# Side-chain changes in a minibinder against an archaeal IclR-type helix-turn-helix domain

The site on this target, an archaeal HTH iclR-type domain-containing protein, poses a problem of mixed chemistry. Lysines and arginines surround a helical face bearing both nonpolar and polar groups, so a binder must accommodate positive charge while fitting against that face. All structures and outcomes here are model predictions, and experiments could show different effects.

Target sequence: MSDTKIFRRMPRKLLEKVAALPDMLKEPFVALYCLESSLNRPVKAAEVAKHIGKARAYTHSLLLQLERLGLVKTSKKGKVKLFSINPERGKKE

Starting binder sequence: SNLLMKLKKRLFKKIVKREFKILKKLIIKEAKKEGMSKDEITLLATQTLGNAIDAAAEATGGELNDETDEGNEAVELSVKTTEEIVAAVQ

In silico complex, binder last:
């Protein structure tokens, strides 16, 4: 499924939260949403970085900032940190 | 070898810690001089500290990235340092 189709299915309340984000946080958030939806699993910072064409450490830092805002949550597989959309924020209405 | 990797980890952490200390002071000074907004400061600090992490990784052989304990700790420290910079400028 293309990013455009995945983005158009995003819940309206989540879209409103994305619109209120600082511009630098919009791109990594939308990329994470699209990647998680396509892969049906939590996503590595490196995968988000590759998707948006940005550096790994920079992208990882942005995802942590999104986590501090409550929009993204983290988990681990071994030592590797994984990212996903916080379901409390992304659920219907 | 195990010894070489231990030395690389130690050097990586030293480079990151030293660079963040220097860069924090420089970014605070520039942000106050230019009257930068919170979002502008956050972007500058995130990019600058992130670049420093990548440079430290390259300087130590490229094996220490954000998926290693050392790289992940550096990224977490960069977020904390960014928050400190923003708070210091107000």
């Amino acid at each position: 499924m293309s990013d455009t189709k995945i983005f158009r299915r995003m819940p309206r309340k989540l879209l409103e939260k994305v619109a209120a984000l600082p511009d630098m946080l919009k791109e990594p958030f939308v990329a994470l949403y699209c990647l998680e939806s396509s892969l049906n699993r939590p996503v590595k910072a490196a995968e988000v970085a590759k998707h948006i064409g940005k550096a790994r450490a920079y992208t990882h830092s942005l995802l942590l900032q999104l986590e501090r805002l409550g929009l993204v949550k983290t988990s681990k597989k071994g030592k590797v940190k994984l990212f996903s959309i916080n379901p409390e924020r992304g659920k219907k209405e | 070898s195990n010894l070489l990797m231990k030395l690389k980890k130690r050097l990586f952490k030293k480079i990151v810690k030293r660079e963040f200390k220097i860069l924090k002071k420089l970014i605070i000074k520039e942000a106050k001089k230019e009257g930068m907004s919170k979002d502008e400061i956050t972007l500058l600090a995130t990019q600058t500290l992130g670049n420093a992490i990548d440079a430290a990784a390259e300087a130590t052989g490229g094996e220490l990235n954000d998926e290693t304990d050392e790289g992940n700790e550096a990224v977490e420290l960069s977020v904390k340092t960014t928050e400190e910079i923003v708070a210091a400028v107000q």

In the 90-residue starting binder, helix 2 lies against the target's Pro22, Met24, Ala57 and Tyr58. The following loop meets the target's Arg56, and helix 3 runs along the target helix from Ala57 to Arg68. Each mutant is made from the running best, initially this design, and compared with it. All changes are to the binder.

Mutant 1. Per the model, E67K with E76Y probably impairs recognition of the target severely. Beforehand, the binder's loop residue Glu67 forms a salt bridge with the target's Arg56, and Glu76 in helix 3 forms one with the target's Lys81. The mutant has no reliable bound structure. Removing both acids and adding a positive charge plausibly makes it a poor match for this basic surface.

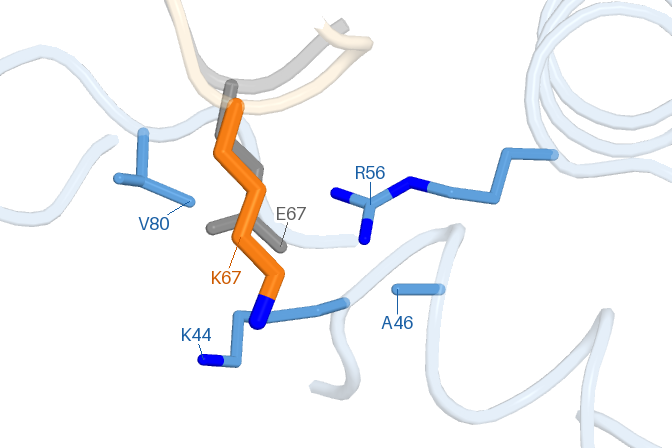
E67K, laid onto the earlier design's pose near the target's Lys44, Ala46, Arg56 and Val80, with the old side chain gray, the new one orange and target residues blue. Here and below, any dashes link polar atoms that lie close in one sampled model; a bond that most other predictions lack is treated as absent in the text.

Mutant 2. Relative to the running best, L43I with N65V is predicted to bind worse. Ile43 in helix 2 keeps leucine's contact with the target's Met24, but Val65 in the loop only grazes the target's Arg56, against which asparagine rested. The neighboring binder residue Asp66 loses its salt bridge to Arg56 and its hydrogen bond to the target's His60, so a disturbed loop may be the cost.

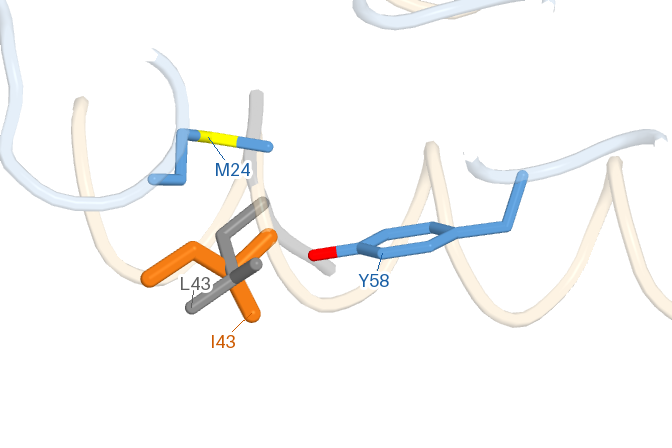
L43I beside the target's Met24 and Tyr58.

Mutant 3. If the binder undergoes G71Y and N72Q, its complex is expected to form more readily. Both helix 3 positions previously contribute little contact. Tyr71 now lies against the target's Ala57 and hydrogen-bonds to its backbone, while the longer Gln72 reaches the backbone of the target's Lys79. The binder's Asp54 and Asp66 also gain hydrogen bonds to target backbone, and together these additions appear to outweigh lost contacts with the target's Pro22 and Arg56. Both changes are carried forward.

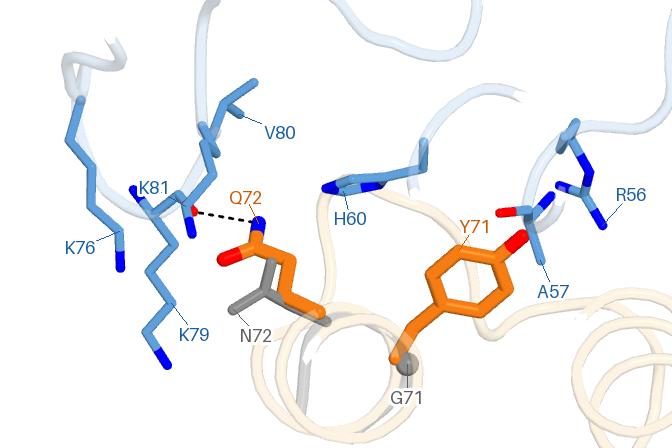
G71Y and N72Q among target residues including Ala57, His60 and Lys79.

Mutant 4. T46S with Q47K improves predicted binding. In helix 2, Ser46 retains threonine's contact with the target's Tyr58 and hydrogen bond to Gln65, but no longer reaches Leu62. Lys47 rests against Tyr58 as glutamine did, and the binder's Ser78 loses a hydrogen bond to the target's Ser61. These contacts do not explain the gain. The mutant becomes the running best.

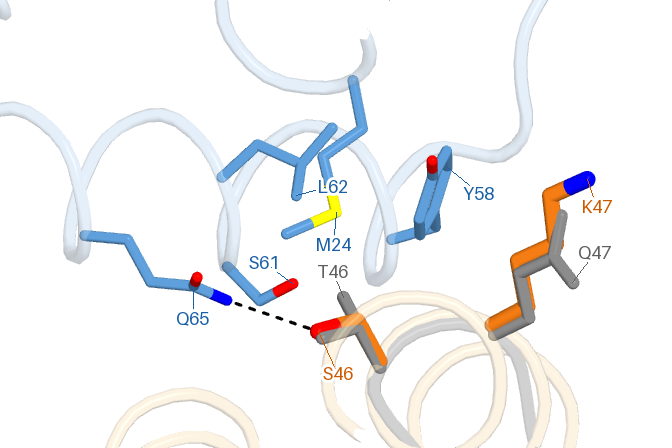
T46S and Q47K near the target's Tyr58, Leu62 and Gln65.

Mutant 5. For K47N with V75N, the predicted call is greatly reduced binding. In the running best, Lys47 lies along the target's Tyr58, and Val75 in helix 3 nestles among the target's Ala57, His60 and Ser61. The mutant cannot be placed with confidence. Burying a polar amide in place of valine is a likely penalty, although shortening residue 47 may contribute.

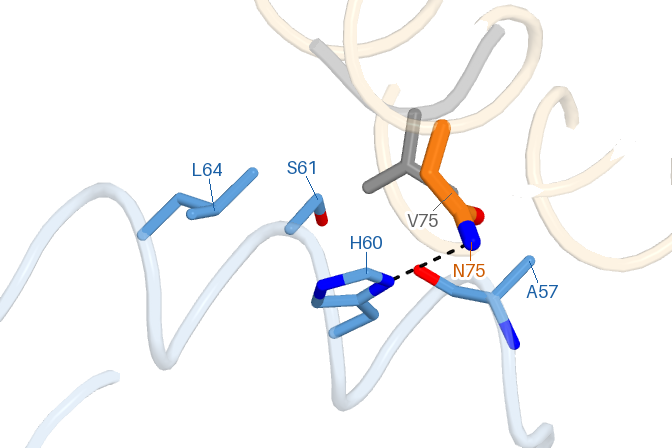
V75N beside the target's Ala57, His60, Ser61 and Leu64.

Mutant 6. With F20L, D54E and E63D, the modelled interaction is undermined. Binder positions 20, in helix 1, and 63, in the loop, make no lasting target contact before or after. In helix 2, Asp54 sits against the target's Ala57 and hydrogen-bonds to the backbone of Arg56 and Ala57, whereas Glu54 trades this for a salt bridge to Arg56. The shorter acid may fit better, though the other changes could affect the binder's fold.

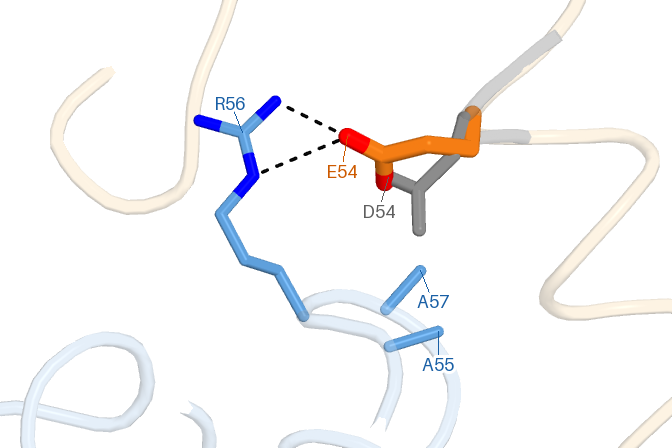
D54E beside the target's Ala55, Arg56 and Ala57.

Mutant 7. Per the model, combining T42I, L43E and K80N probably enhances recognition. In helix 2, Ile42 offers the target's Met24 a more hydrophobic partner than threonine, while Glu43 keeps leucine's contact with Met24 but loses that with Tyr58. In helix 3, Asn80 hydrogen-bonds to the target's Arg68, where lysine made no stable contact. The binder's Glu76 also pairs with Arg68, and Val75 reaches the target's Leu64. A more negative binder plausibly suits this site, but no single change can be credited. All three are kept.

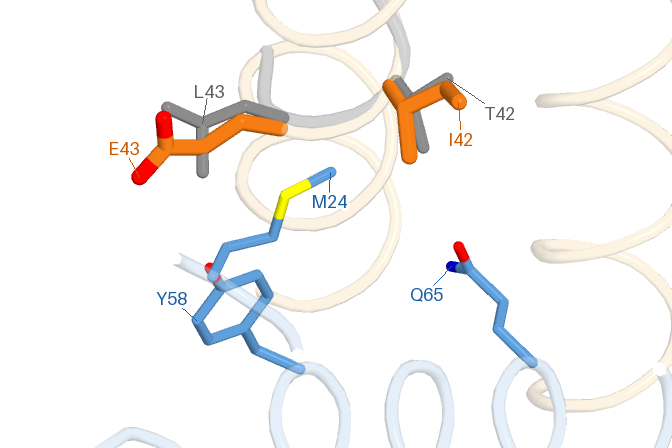
T42I and L43E near the target's Met24, Tyr58 and Gln65.

Mutant 8. Relative to the running best, D54Q with E67Y is predicted to bind far worse. Gln54 preserves aspartate's contacts with the target's Ala57 and adds a backbone hydrogen bond at Arg56. Tyr67 still touches the target's Val80, but replaces glutamate's salt bridge, by now to the target's Lys44, with a hydrogen bond and packing. The binder's Asp66 and Tyr71 lose their hydrogen bonds to target backbone, suggesting that neutral substitutes hold this region less well than the acids.

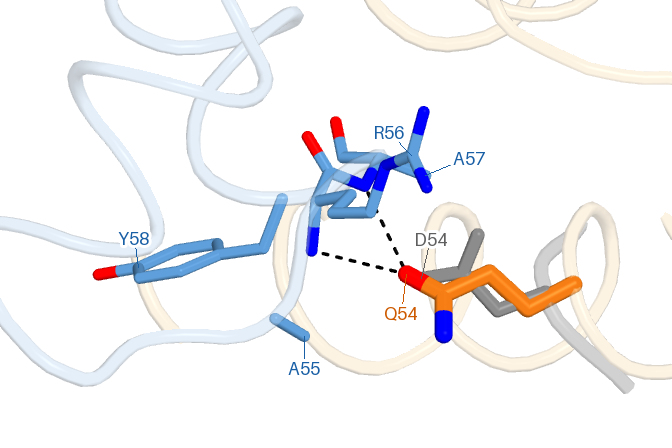
D54Q beside the target's Ala55, Arg56, Ala57 and Tyr58.

Mutant 9. If the binder undergoes D66A and V75I, its complex is expected to form much less readily. In the running best, Asp66 hydrogen-bonds to the backbone of the target's Ala46 and again pairs with Arg56. Alanine can do neither, and Ile75 loses valine's contact with the target's Leu64. The binder's Glu67 also parts from Lys44 and Tyr71 from Ala57, consistent with Asp66 anchoring the loop and its surroundings.

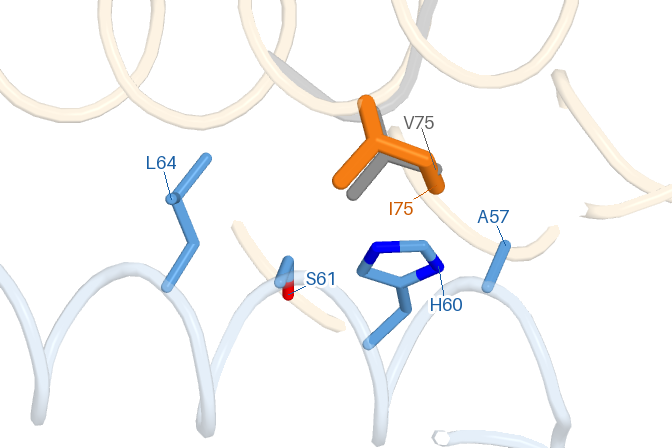
V75I among the target's Ala57, His60, Ser61 and Leu64.

Mutant 10. E43Q with V75I weakens predicted binding. Gln43 touches the target's Met24 as glutamate does but lacks its charge, and Ile75 again misses the target's Leu64. The loss is smaller than in mutant 9, which shares V75I, suggesting that D66A accounts for the extra damage there.

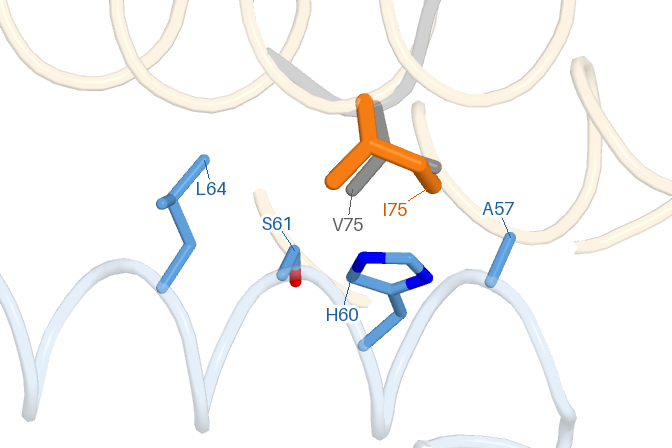
V75I with the target's Ala57, His60, Ser61 and Leu64.

Mutant 11. For D39N with Q72N, the predicted call is essentially unchanged binding. Asn39 in helix 2 touches the target's Pro22 just as aspartate does. The shorter Asn72 gives up the hydrogen bond to the backbone of the target's Lys79. That bond therefore seems dispensable, which points tentatively to Tyr71 as the more useful change in mutant 3. The running best is retained.

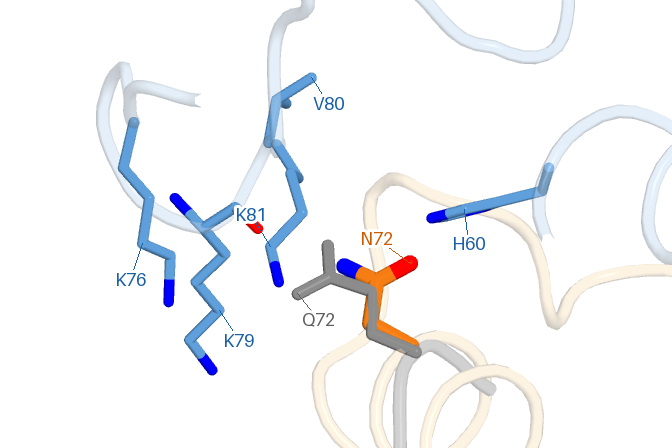
Q72N near the target's His60, Lys79 and Lys81.

Mutant 12. With I53V, E67L and V75Y, the modelled interaction is badly undermined, and no dependable complex emerges. The changes shorten Ile53 of helix 2, which rests on the target's Ala57, remove Glu67's charge pairing with the target's Lys44, and put a large ring in Val75's place. Crowding at position 75 is plausible, but the effects cannot be separated.

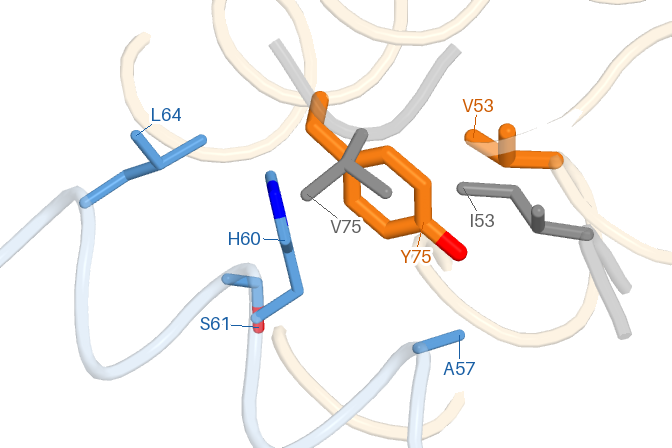
I53V and V75Y near the target's Ala57, His60, Ser61 and Leu64.

Mutant 13. Per the model, combining D39N, D66E and V79A probably impairs recognition severely. Asn39 stays on the target's Pro22, as in mutant 11. Glu66 keeps aspartate's charge yet loses its bonds to the target's Ala46 and Arg56, so length appears to matter. In helix 3, Val79 fits among the target's Ser61, Leu64, Gln65 and Arg68, whereas alanine merely brushes Arg68, probably leaving a gap.

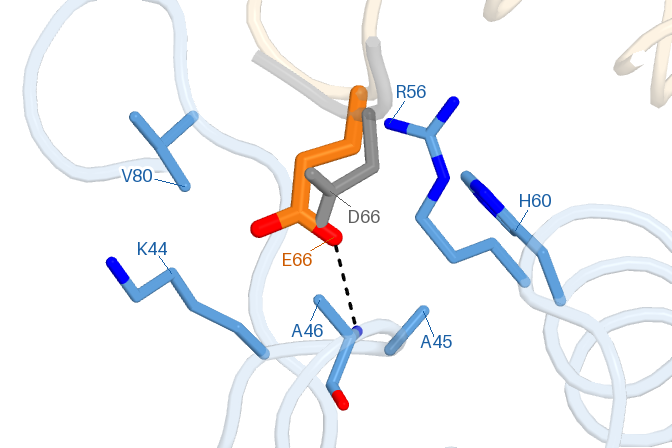
D66E near target residues including Ala46, Arg56 and His60.

Mutant 14. Relative to the running best, S46D with V79K is predicted to bind far worse. No trustworthy pose is obtained. Aspartate would put a charge where Ser46 meets the target's Tyr58 and Gln65, and lysine would replace Val79's nonpolar packing with a positive charge near the target's Arg68. Either could be costly.

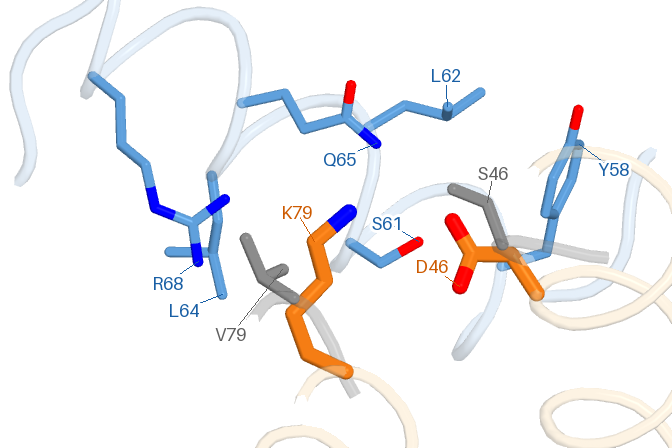
S46D and V79K near the target's Tyr58, Leu64, Gln65 and Arg68.

Mutant 15. If the binder undergoes I53W, D66Y and V79Q, its complex is expected to form much less readily. The binding arrangement becomes uncertain. Bulky rings replace Ile53, against the target's Ala57, and Asp66, bonded to the target's Ala46 and Arg56, while a longer polar residue takes Val79's place beside the target's Leu64. Poor fit at any of these could be responsible.

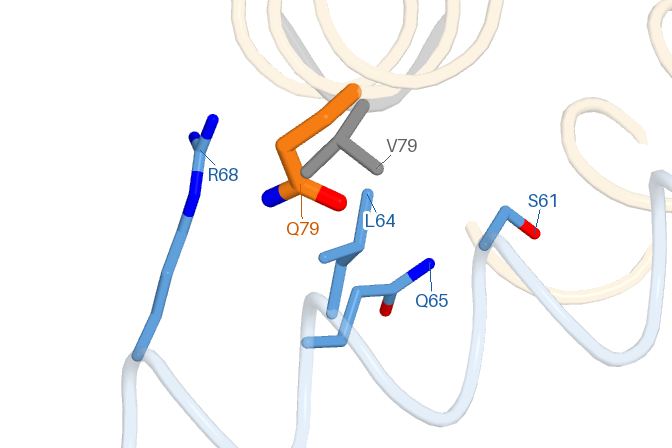
V79Q, laid onto the earlier design's pose beside the target's Ser61, Leu64, Gln65 and Arg68.

Mutant 16. V75K with V79D greatly weakens predicted binding and leaves no convincing bound structure. Both valines previously press against the target's Ser61 and Leu64. Although aspartate could in principle pair with the target's Arg68, stripping water from charged groups in this close-packed patch probably costs too much.

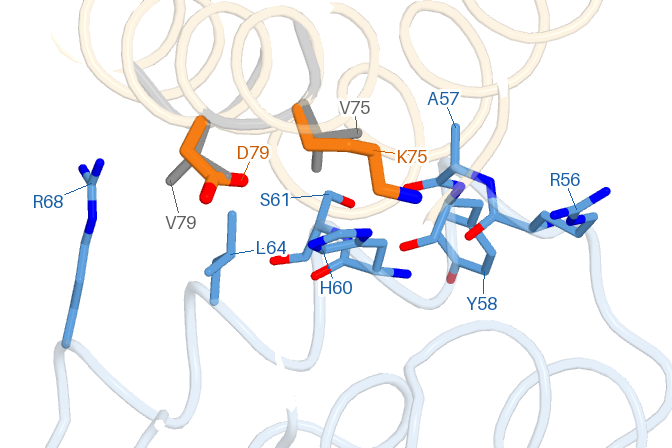
V75K and V79D, laid onto the earlier design's pose near the target's His60, Ser61, Leu64 and Arg68.

Mutant 17. For E67K with E83G, the predicted call is reduced binding. Lys67 still touches the target's Val80 but cannot pair with Lys44, and Gly83 in helix 3 forfeits glutamate's salt bridge to the target's Arg68. The loss is milder than in mutant 1, hinting that E76Y contributed there, although the parent designs differ.

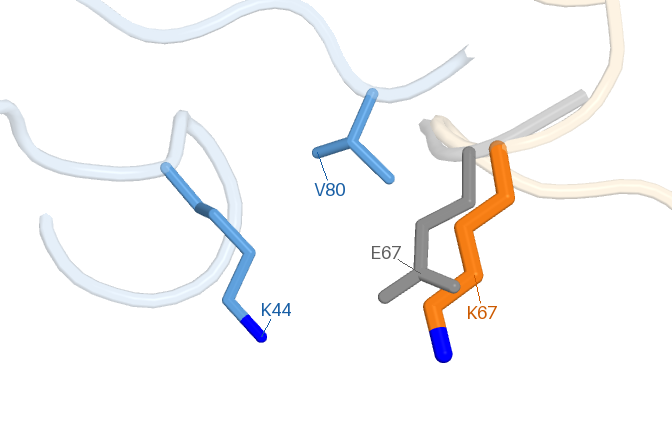
E67K beside the target's Lys44 and Val80.

The best design overall is mutant 7, which carries T42I, L43E, T46S, Q47K, G71Y, N72Q and K80N. It is predicted to bind far better than the starting design, and its interface is modelled with confidence.

Final binder sequence: SNLLMKLKKRLFKKIVKREFKILKKLIIKEAKKEGMSKDEIIELASKTLGNAIDAAAEATGGELNDETDEYQEAVELSVNTTEEIVAAVQ

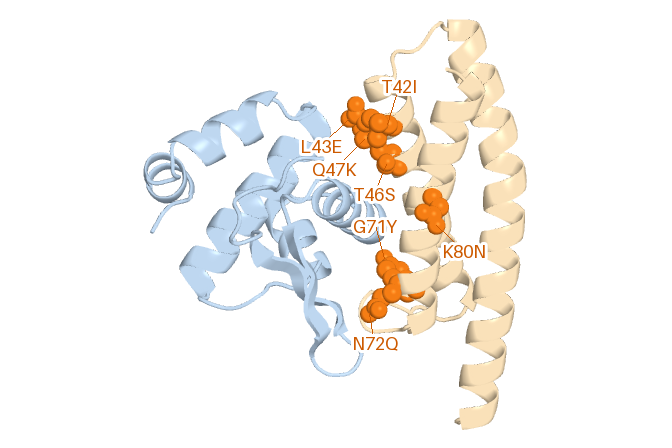
The final complex, with the target pale blue, the binder pale orange and side chains that differ from the start as orange spheres.

The predictions favor a compact nonpolar center bordered by well-placed acids, although every position was changed alongside others. The center is the binder's Val75 and Val79, against the target helix around Ser61 and Leu64, with Ile53 and Tyr71 covering the target's Ala57. Helix 2 extends the interface with Ile42 and Glu43 on the target's Met24, and the small Ser46 and long Lys47 on Tyr58.

At the border, short aspartates are favored at binder positions 54 and 66, where they reach target backbone and, for Asp66, the side chain of Arg56. Glu67 complements the target's Lys44, while Glu76, Asn80 and Glu83 engage its Arg68. Positions 39 and 72 appear more tolerant. The predictions argue against resizing the central valines or making them polar or charged, lengthening the aspartates, and neutralizing or reversing the acids that face the target's lysines and arginines.